Side-chain swaps in a minibinder against the regulator of nucleoside diphosphate kinase

The site considered here, on the regulator of nucleoside diphosphate kinase, poses a problem of mixed chemistry. Aliphatic side chains and prolines lie among histidines, charged groups and exposed backbone, so a binder must cover nonpolar surface while compensating the polar groups it takes out of water. The structures and outcomes below are all computed predictions, untested by experiment.

The target sequence is: MPPSILVSSHDLARLEAMLESSALNNHPAAAALADELGRARVVPPDQIPGDVVTMHSRIECEDELHGERHTLTLVYPHEADVQHSRISVLAPVGTALLGLSVGQSIDWRAPGGRDLRLRVTAVHDQPEAAGDFRR

The starting binder, a helical protein of 70 residues, is: MRYSEVAEGLLRKVERAKDGKERERYLMIILRFAHKYEDDPELAEFLESARKEYPGNPEIRLVLFIYFGV

Folding the sequences together gives this model.
């Protein structure tokens, strides 16, 4: 069972609007994100803890299977830029990280039935922590 | 065509994309492909070897991680 996640009401509204676009009609990645959002606790932006992964947060995480560390910024699909580590929330890793707190891990099954275990080790540049509730 | 050959072709199209719009288009195809063939052991083996054979392209290395968990 995946861990509980926290999503700001602002992020939830924007994510729900995105998921209703025609470009994502019948897309399995959209269904996966919608399932995650259905289990989220919704919190006003000014009450979200500073160590929670929110949209536009810069995140440090560890891939515990391969012992690798990554620094990523979680963004909406149209903002994706893998050359600058800006990853789409629709990417499986992006969906998995949304709403986790520092210290939390999530298990994800990779192709071929292998497990991936991701742990959030830091959250930086969280817009809500800087008082930016409209990004 | 083998699923590993499809995955390799999609990764090369991402690598060679002319702009961000074209790249995003191929990444959306990769998302659908990854969901459809998640239980294919030949694909899993290709992805693991690709992780080692794309060492000079950090963009593709990141795509392998964030879309395929490799």
């Amino acid at each position: 069972m995946p861990p509980s996640i926290l999503v700001s009401s602002h992020d939830l509204a924007r994510l729900e609007a995105m998921l209703e676009s025609s470009a994502l009609n019948n897309h399995p990645a959209a269904a996966a994100l919608a399932d995650e959002l259905g289990r989220a606790r919704v919190v006003p932006p000014d009450q979200i803890p500073g160590d929670v992964v929110t949209m536009h947060s810069r995140i440090e995480c560890e891939d515990e299977l391969h012992g690798e560390r990554h620094t990523l910024t979680l963004v909406y699909p149209h903002e994706a830029d893998v050359q600058h580590s800006r990853i789409s929330v629709l990417a499986p890793v992006g969906t998995a990280l949304l709403g986790l707190s520092v210290g939390q891990s999530i298990d994800w099954r990779a192709p071929g039935g292998r497990d991936l275990r991701l742990r959030v080790t830091a959250v930086h540049d969280q817009p809500e922590a800087a008082g930016d509730f409209r990004r | 065509m083998r699923y590993s050959e499809v995955a390799e072709g999609l990764l090369r199209k991402v690598e060679r994309a002319k702009d961000g719009k074209e790249r995003e288009r191929y990444l959306m195809i990769i998302l659908r492909f990854a969901h459809k063939y998640e239980d294919d052991p030949e694909l899993a083996e290709f992805l693991e070897s690709a992780r080692k054979e794309y060492p000079g392209n950090p963009e593709i290395r990141l795509v392998l991680f964030i879309y395929f968990g490799v």

The binder meets the site mainly through helices 2 and 4. Each variant is compared with the baseline, the best design up to that point. Target residues are always labelled as such, and all others belong to the binder.

The swap R61->N, in helix 4, weakens predicted binding. R61 forms a salt bridge with target E68, whereas the shorter, neutral asparagine finds no lasting partner. Loss of the charge pair is the likely cost, and the starting design remains the baseline.

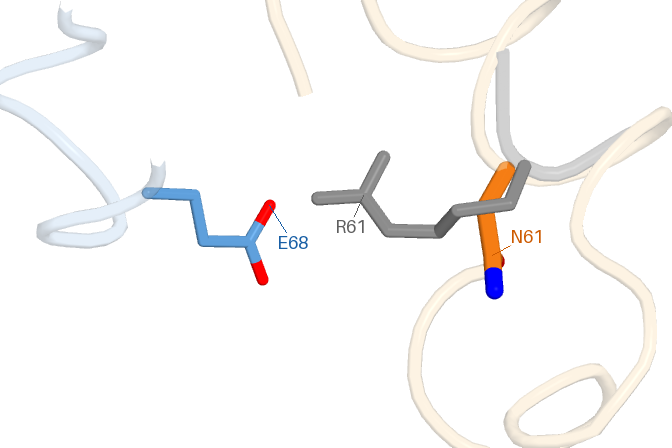
R61->N beside target E68, with the old side chain in gray, the new one in orange and target residues in blue. The close-ups each come from a single predicted structure, whose polar contacts are dashed; the discussion ignores those that don't recur across predictions.

With F65->T, one turn further along, computed binding goes down sharply. The phenyl ring lies against target D63, H70, V93 and L118, and with threonine the binder cannot be placed reliably. A small, polar side chain probably cannot fill the space among them.

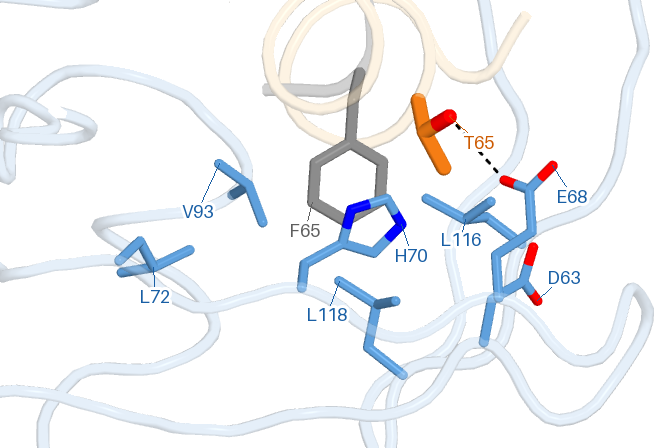
F65->T among target residues including D63, H70, V93 and L118.

In helix 2, H35->E makes predicted binding far weaker. H35 rests on target P28 and A29, and the variant has no dependable bound arrangement. A carboxylate may be poorly suited to this small nonpolar patch, so histidine stays.

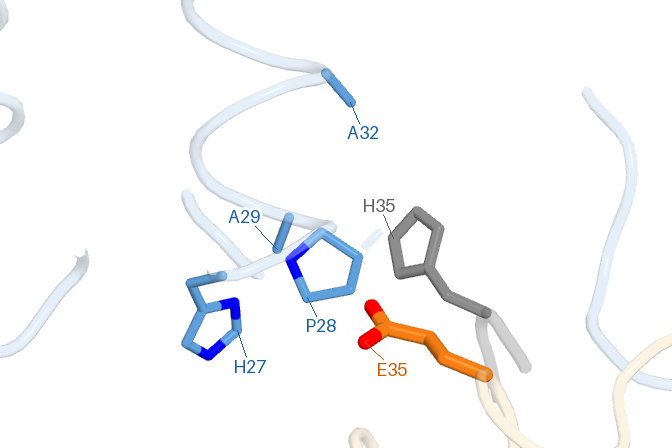
H35->E near target H27, P28, A29 and A32.

The helix 4 pair E59->F/F65->L brings a large drop in computed binding. E59 ordinarily touches target V82 and Q83, but the new complex is too uncertain to interpret. Losing the ring at 65 is a plausible cause, given the threonine result, although the swap at 59 may contribute.

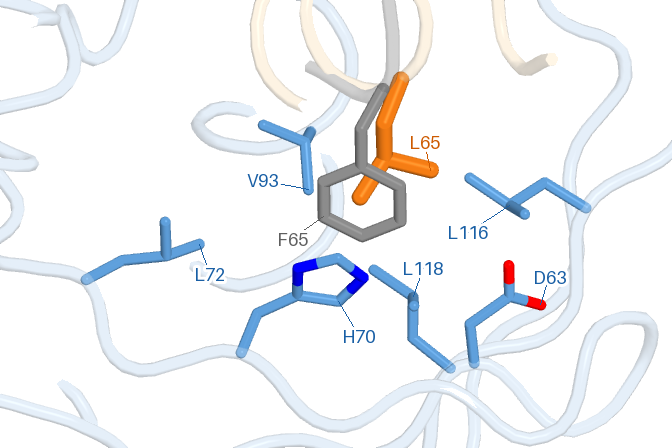
F65->L among target residues including H70, V93 and L118.

Predicted binding is stronger with R23->Q, in helix 2. Arginine only grazes target V82 and Q83, while glutamine sits against target V82 and hydrogen-bonds to its backbone. Nearby, E24 gains packing and a hydrogen bond to the backbone of target H78, and L27 reaches target V82, though M28 loses a backbone hydrogen bond to target H27. The shorter amide appears to let this end of the helix settle closer. The variant becomes the baseline.

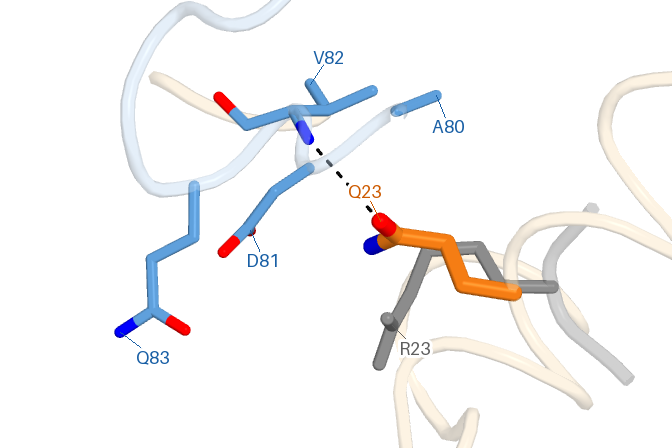
R23->Q beside target A80, D81, V82 and Q83.

Combining helices 2 and 4, A34->R/I66->S raises computed binding. A34 has no persistent contact, whereas arginine reaches target P92 and P111. Serine gives up isoleucine's packing against target V93 but keeps the main-chain hydrogen bond to it and still touches target I87. Neighbours shift too: L62 moves from target V82 to target I87, F65 gains target C61, and E24 loses its hydrogen bond. The benefit could come from arginine's reach or from a reseated helix 4, and both swaps are carried forward.

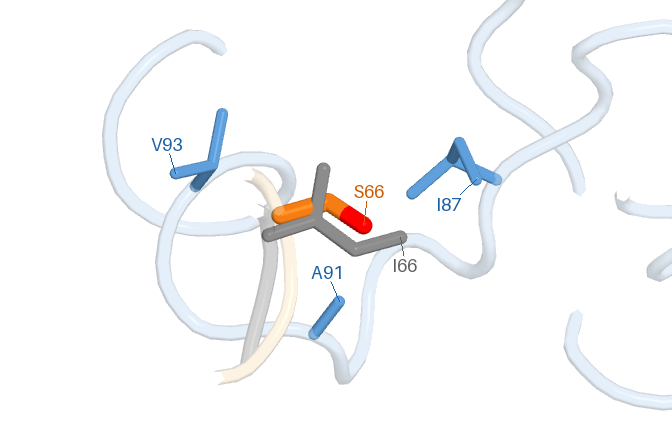
I66->S beside target I87, A91 and V93.

For L31->K/L62->S, predicted binding is much weaker. In the baseline, L31 on helix 2 covers target H27, A29 and L90, and L62 on helix 4 meets target S85 and I87. No trustworthy complex emerges for the variant. Burying a lysine charge and removing nonpolar bulk could each be costly, but their effects are not separated.

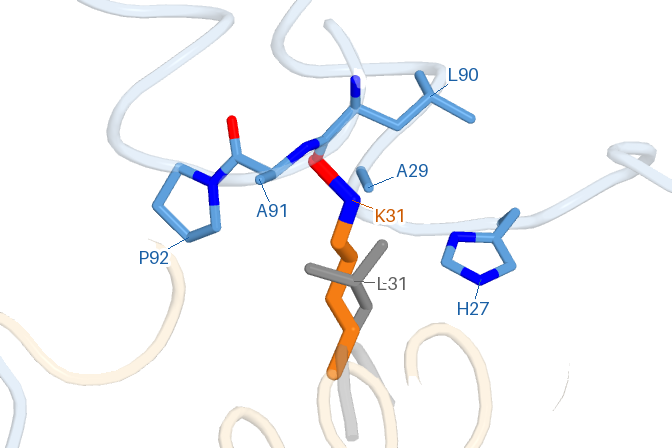
L31->K among target H27, A29, L90, A91 and P92.

Computed binding falls steeply with F65->T/F68->L, both in helix 4, and the binder's placement becomes uncertain. F68 only brushes target A110 and P111, while F65 is lodged among target C61, H70, V93 and L118. Threonine at 65 was damaging alone, so this says little about leucine at 68.

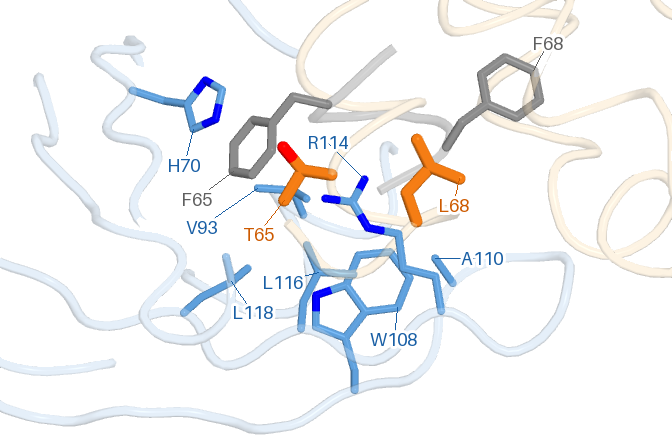
F65->T/F68->L laid onto the earlier design's pose, near target residues including H70, V93, A110 and L118.

The variant F65->W/S66->I has weaker predicted binding. Tryptophan keeps the partners of phenylalanine, the restored isoleucine touches target L72, I87 and V93, and L31 gains target P92. These contacts do not explain the decline, though enlarging adjacent side chains may crowd helix 4 against the target. F65 and S66 are retained.

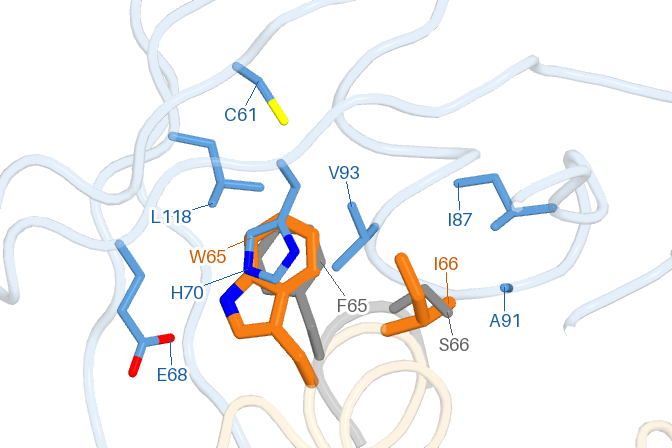
F65->W/S66->I among target residues including C61, H70, I87 and V93.

With E24->Q/F68->R, computed binding goes down by a wide margin. E24, in helix 2, lies against target P77 and H78, and F68 is at the fringe of the interface. The variant yields no reliable geometry. Either the acid matters, or the ring supports the binder's own fold in a way arginine cannot, or perhaps both.

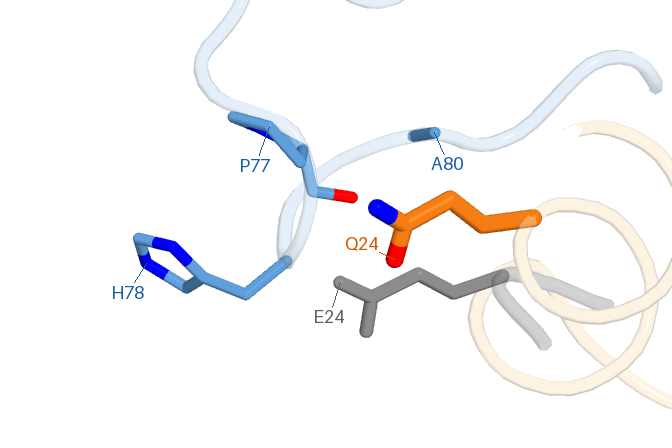
E24->Q beside target P77, H78 and A80.

Predicted binding is also far weaker for E24->L/Y67->L. L24 keeps target P77 but loses target H78, while L67, in helix 4, touches target A91 as tyrosine does. Q23, M28 and L31 gain contacts, but E38 leaves target P111 and G69 loses a backbone hydrogen bond to target R114. This suggests a less favorable seating of the whole binder, which cannot be assigned to either swap.

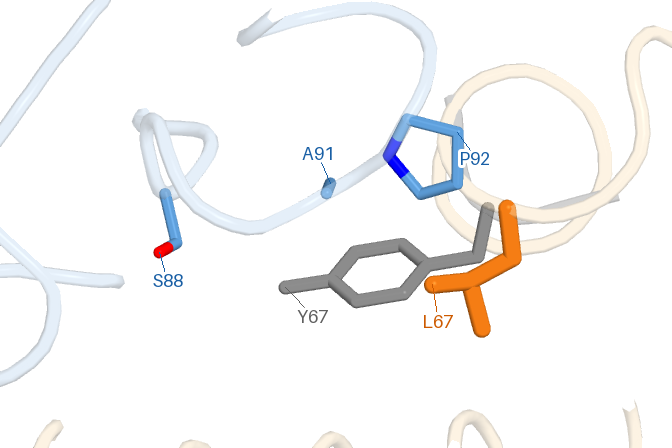
Y67->L beside target S88, A91 and P92.

The loop swaps P55->A/G69->L strengthen predicted binding. Position 55 has no sustained target contact before or after. At 69, glycine's backbone hydrogen bond to target R114 gives way to leucine packing against target P92, W108 and L116. S66 also gains packing with target V93, while R34 and E38 part from target P111. Covering a hydrophobic patch is the most evident explanation, although an effect of A55 is not excluded. Both enter the baseline.

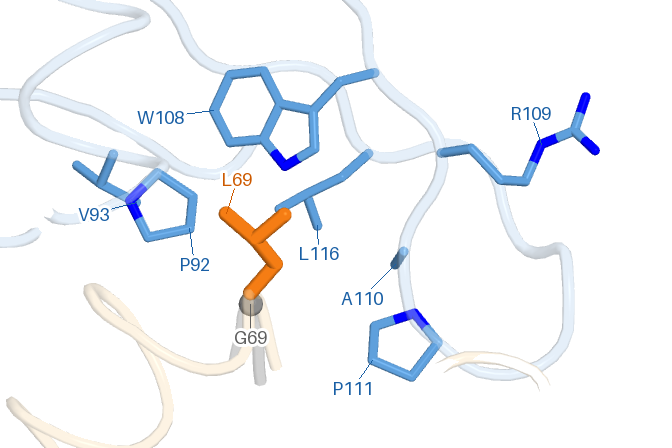
G69->L among target residues including P92, V93, W108 and L116.

Computed binding goes up with Y3->V/A44->S. Position 3, in helix 1, does not engage the target in either form. In helix 3, A44 rests on target P111, whereas serine merely skims target P111 and G112. Elsewhere, L62 regains target V82 and L69 adds target V93. The swapped residues' own contacts do not account for the gain, which may be indirect, and both swaps are kept.

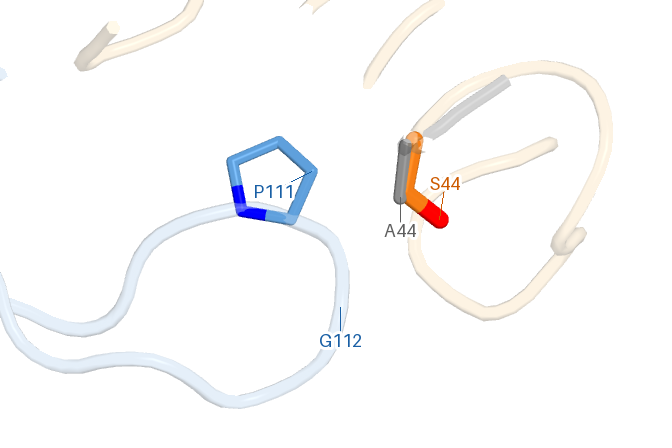
A44->S beside target P111 and G112.

The pair E38->Y/E59->R leaves predicted binding about the same. In the loop after helix 2, Y38 preserves a main-chain hydrogen bond with target G112, lies along target R109, A110 and P111, and hydrogen-bonds to the backbone of target R109 and A110. R59 touches target V82 and Q83 just as glutamate does. The new hydrogen bonds may only replace bonds to water, or the swaps may offset each other. Neither is adopted.

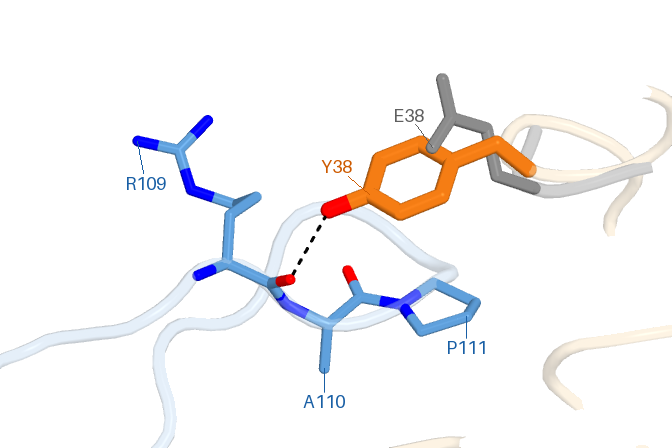
E38->Y beside target R109, A110 and P111.

With R32->E/F68->V, computed binding goes down. In helix 2, glutamate keeps arginine's contact with target H27 and adds target P28, while position 68 stays marginal to target P111. M28 and L31 gain contacts, but L62 loses target V82 and L69 loses target V93. Looser packing around helix 4 may outweigh the gains, whether the charge reversal or the lost ring is responsible.

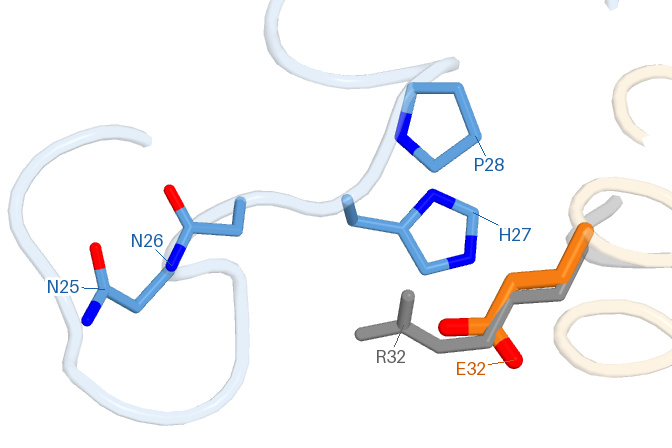
R32->E beside target N25, N26, H27 and P28.

A large loss of predicted binding follows V14->L/F65->N. Position 14, in helix 1, gives up only a glancing contact with target V82. Asparagine at 65 scarcely reaches target H70 and V93 and no longer meets target C61 or L118. Y67 gains contacts with target I87 and S88, evidently without compensating. As before, an underfilled space at 65 is the probable cause.

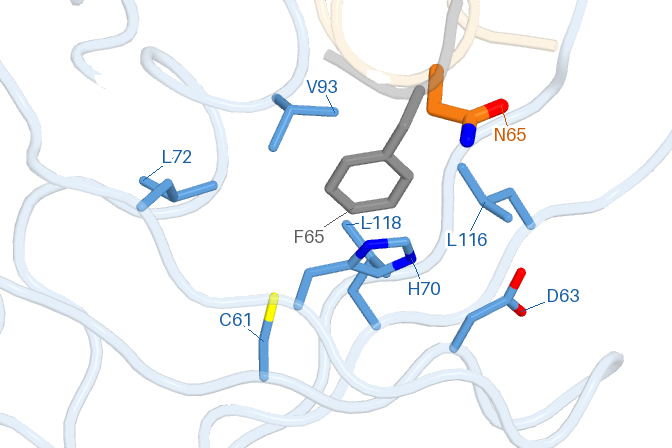
F65->N among target residues including C61, H70, V93 and L118.

For E24->V/F68->W, computed binding drops greatly. The baseline sets E24 against target P77 and H78, with F68 just within reach of target P111, but the variant has no credible docked structure. Valine removes the charge and is less suited to a helix, and tryptophan adds bulk. Either could be at fault.

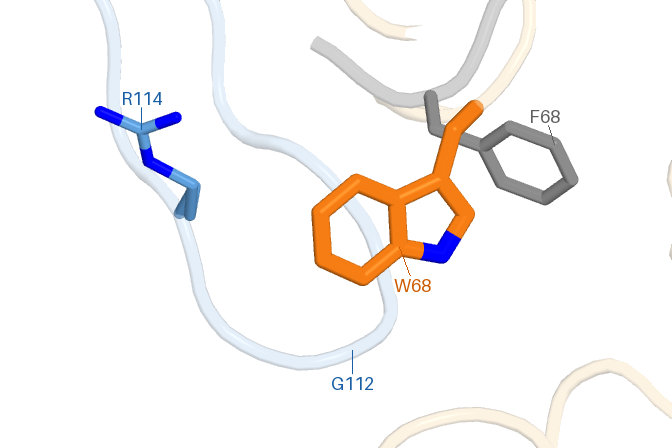
F68->W near target G112 and R114.

Shortening the loop acid with E38->D makes no appreciable difference to predicted binding. The main-chain hydrogen bond with target G112 disappears, and aspartate only brushes target P111 and G112. Together with the tyrosine variant, this suggests that contacts here contribute little. The baseline keeps E38.

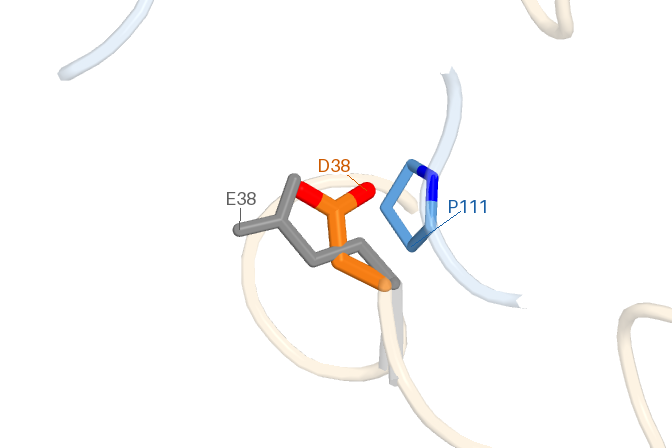
E38->D beside target P111.

At the C-terminus, V70->K weakens predicted binding. Valine lightly touches target R114, whereas lysine lies loosely by target P92, W108, R109 and P111. M28 and L31 gain contacts, but L69 loses target V93. A positive charge near target arginines may unsettle the neighbouring leucine, and the swap is not kept.

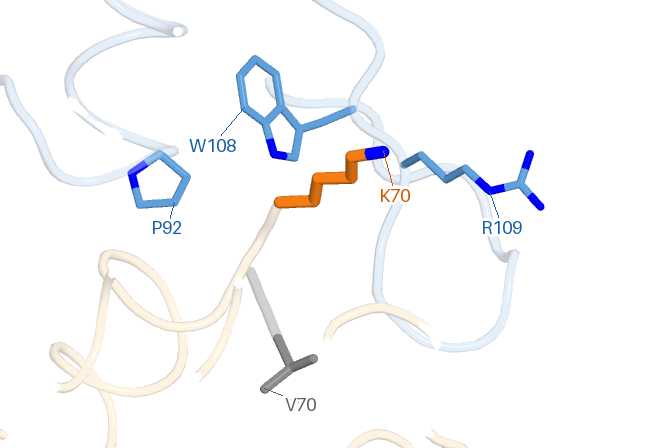
V70->K near target P92, W108 and R109, with the old binder laid onto the new pose.

The best design overall carries Y3->V/R23->Q/A34->R/A44->S/P55->A/I66->S/G69->L, and its predicted binding is far stronger than that of the start.

Its sequence is: MRVSEVAEGLLRKVERAKDGKEQERYLMIILRFRHKYEDDPELSEFLESARKEYAGNPEIRLVLFSYFLV

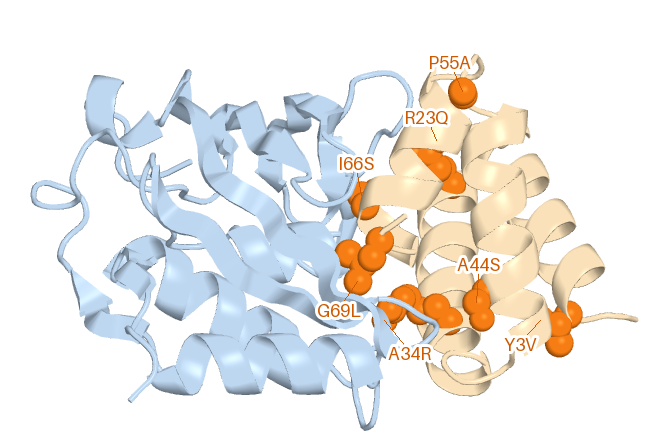
The whole final complex, with the target in pale blue, the binder in pale orange and side chains that differ from the start as orange spheres.

Against this target, the predictions favor a nonpolar centre with well-matched polar edges. Phenylalanine at 65 fills the space among target C61, H70, V93 and L118. Leucines at 31, 62 and 69 extend the covered surface over target L90, I87 and W108 respectively, though each was varied only alongside another swap. Single swaps support glutamine at 23 for the backbone of target V82, histidine at 35 against target P28, and arginine at 61 opposite target E68. A long arginine at 34 and a small serine at 66 are favored as a pair.

The predictions argue against shrinking the side chain at 65, making positions 31 and 62 polar together, and placing glutamate at 35 or lysine at 70. E24 and F68 are best retained, since every variant altering either has weaker computed binding, although neither was changed alone. Extra contacts, as at position 38, need not bring any predicted gain.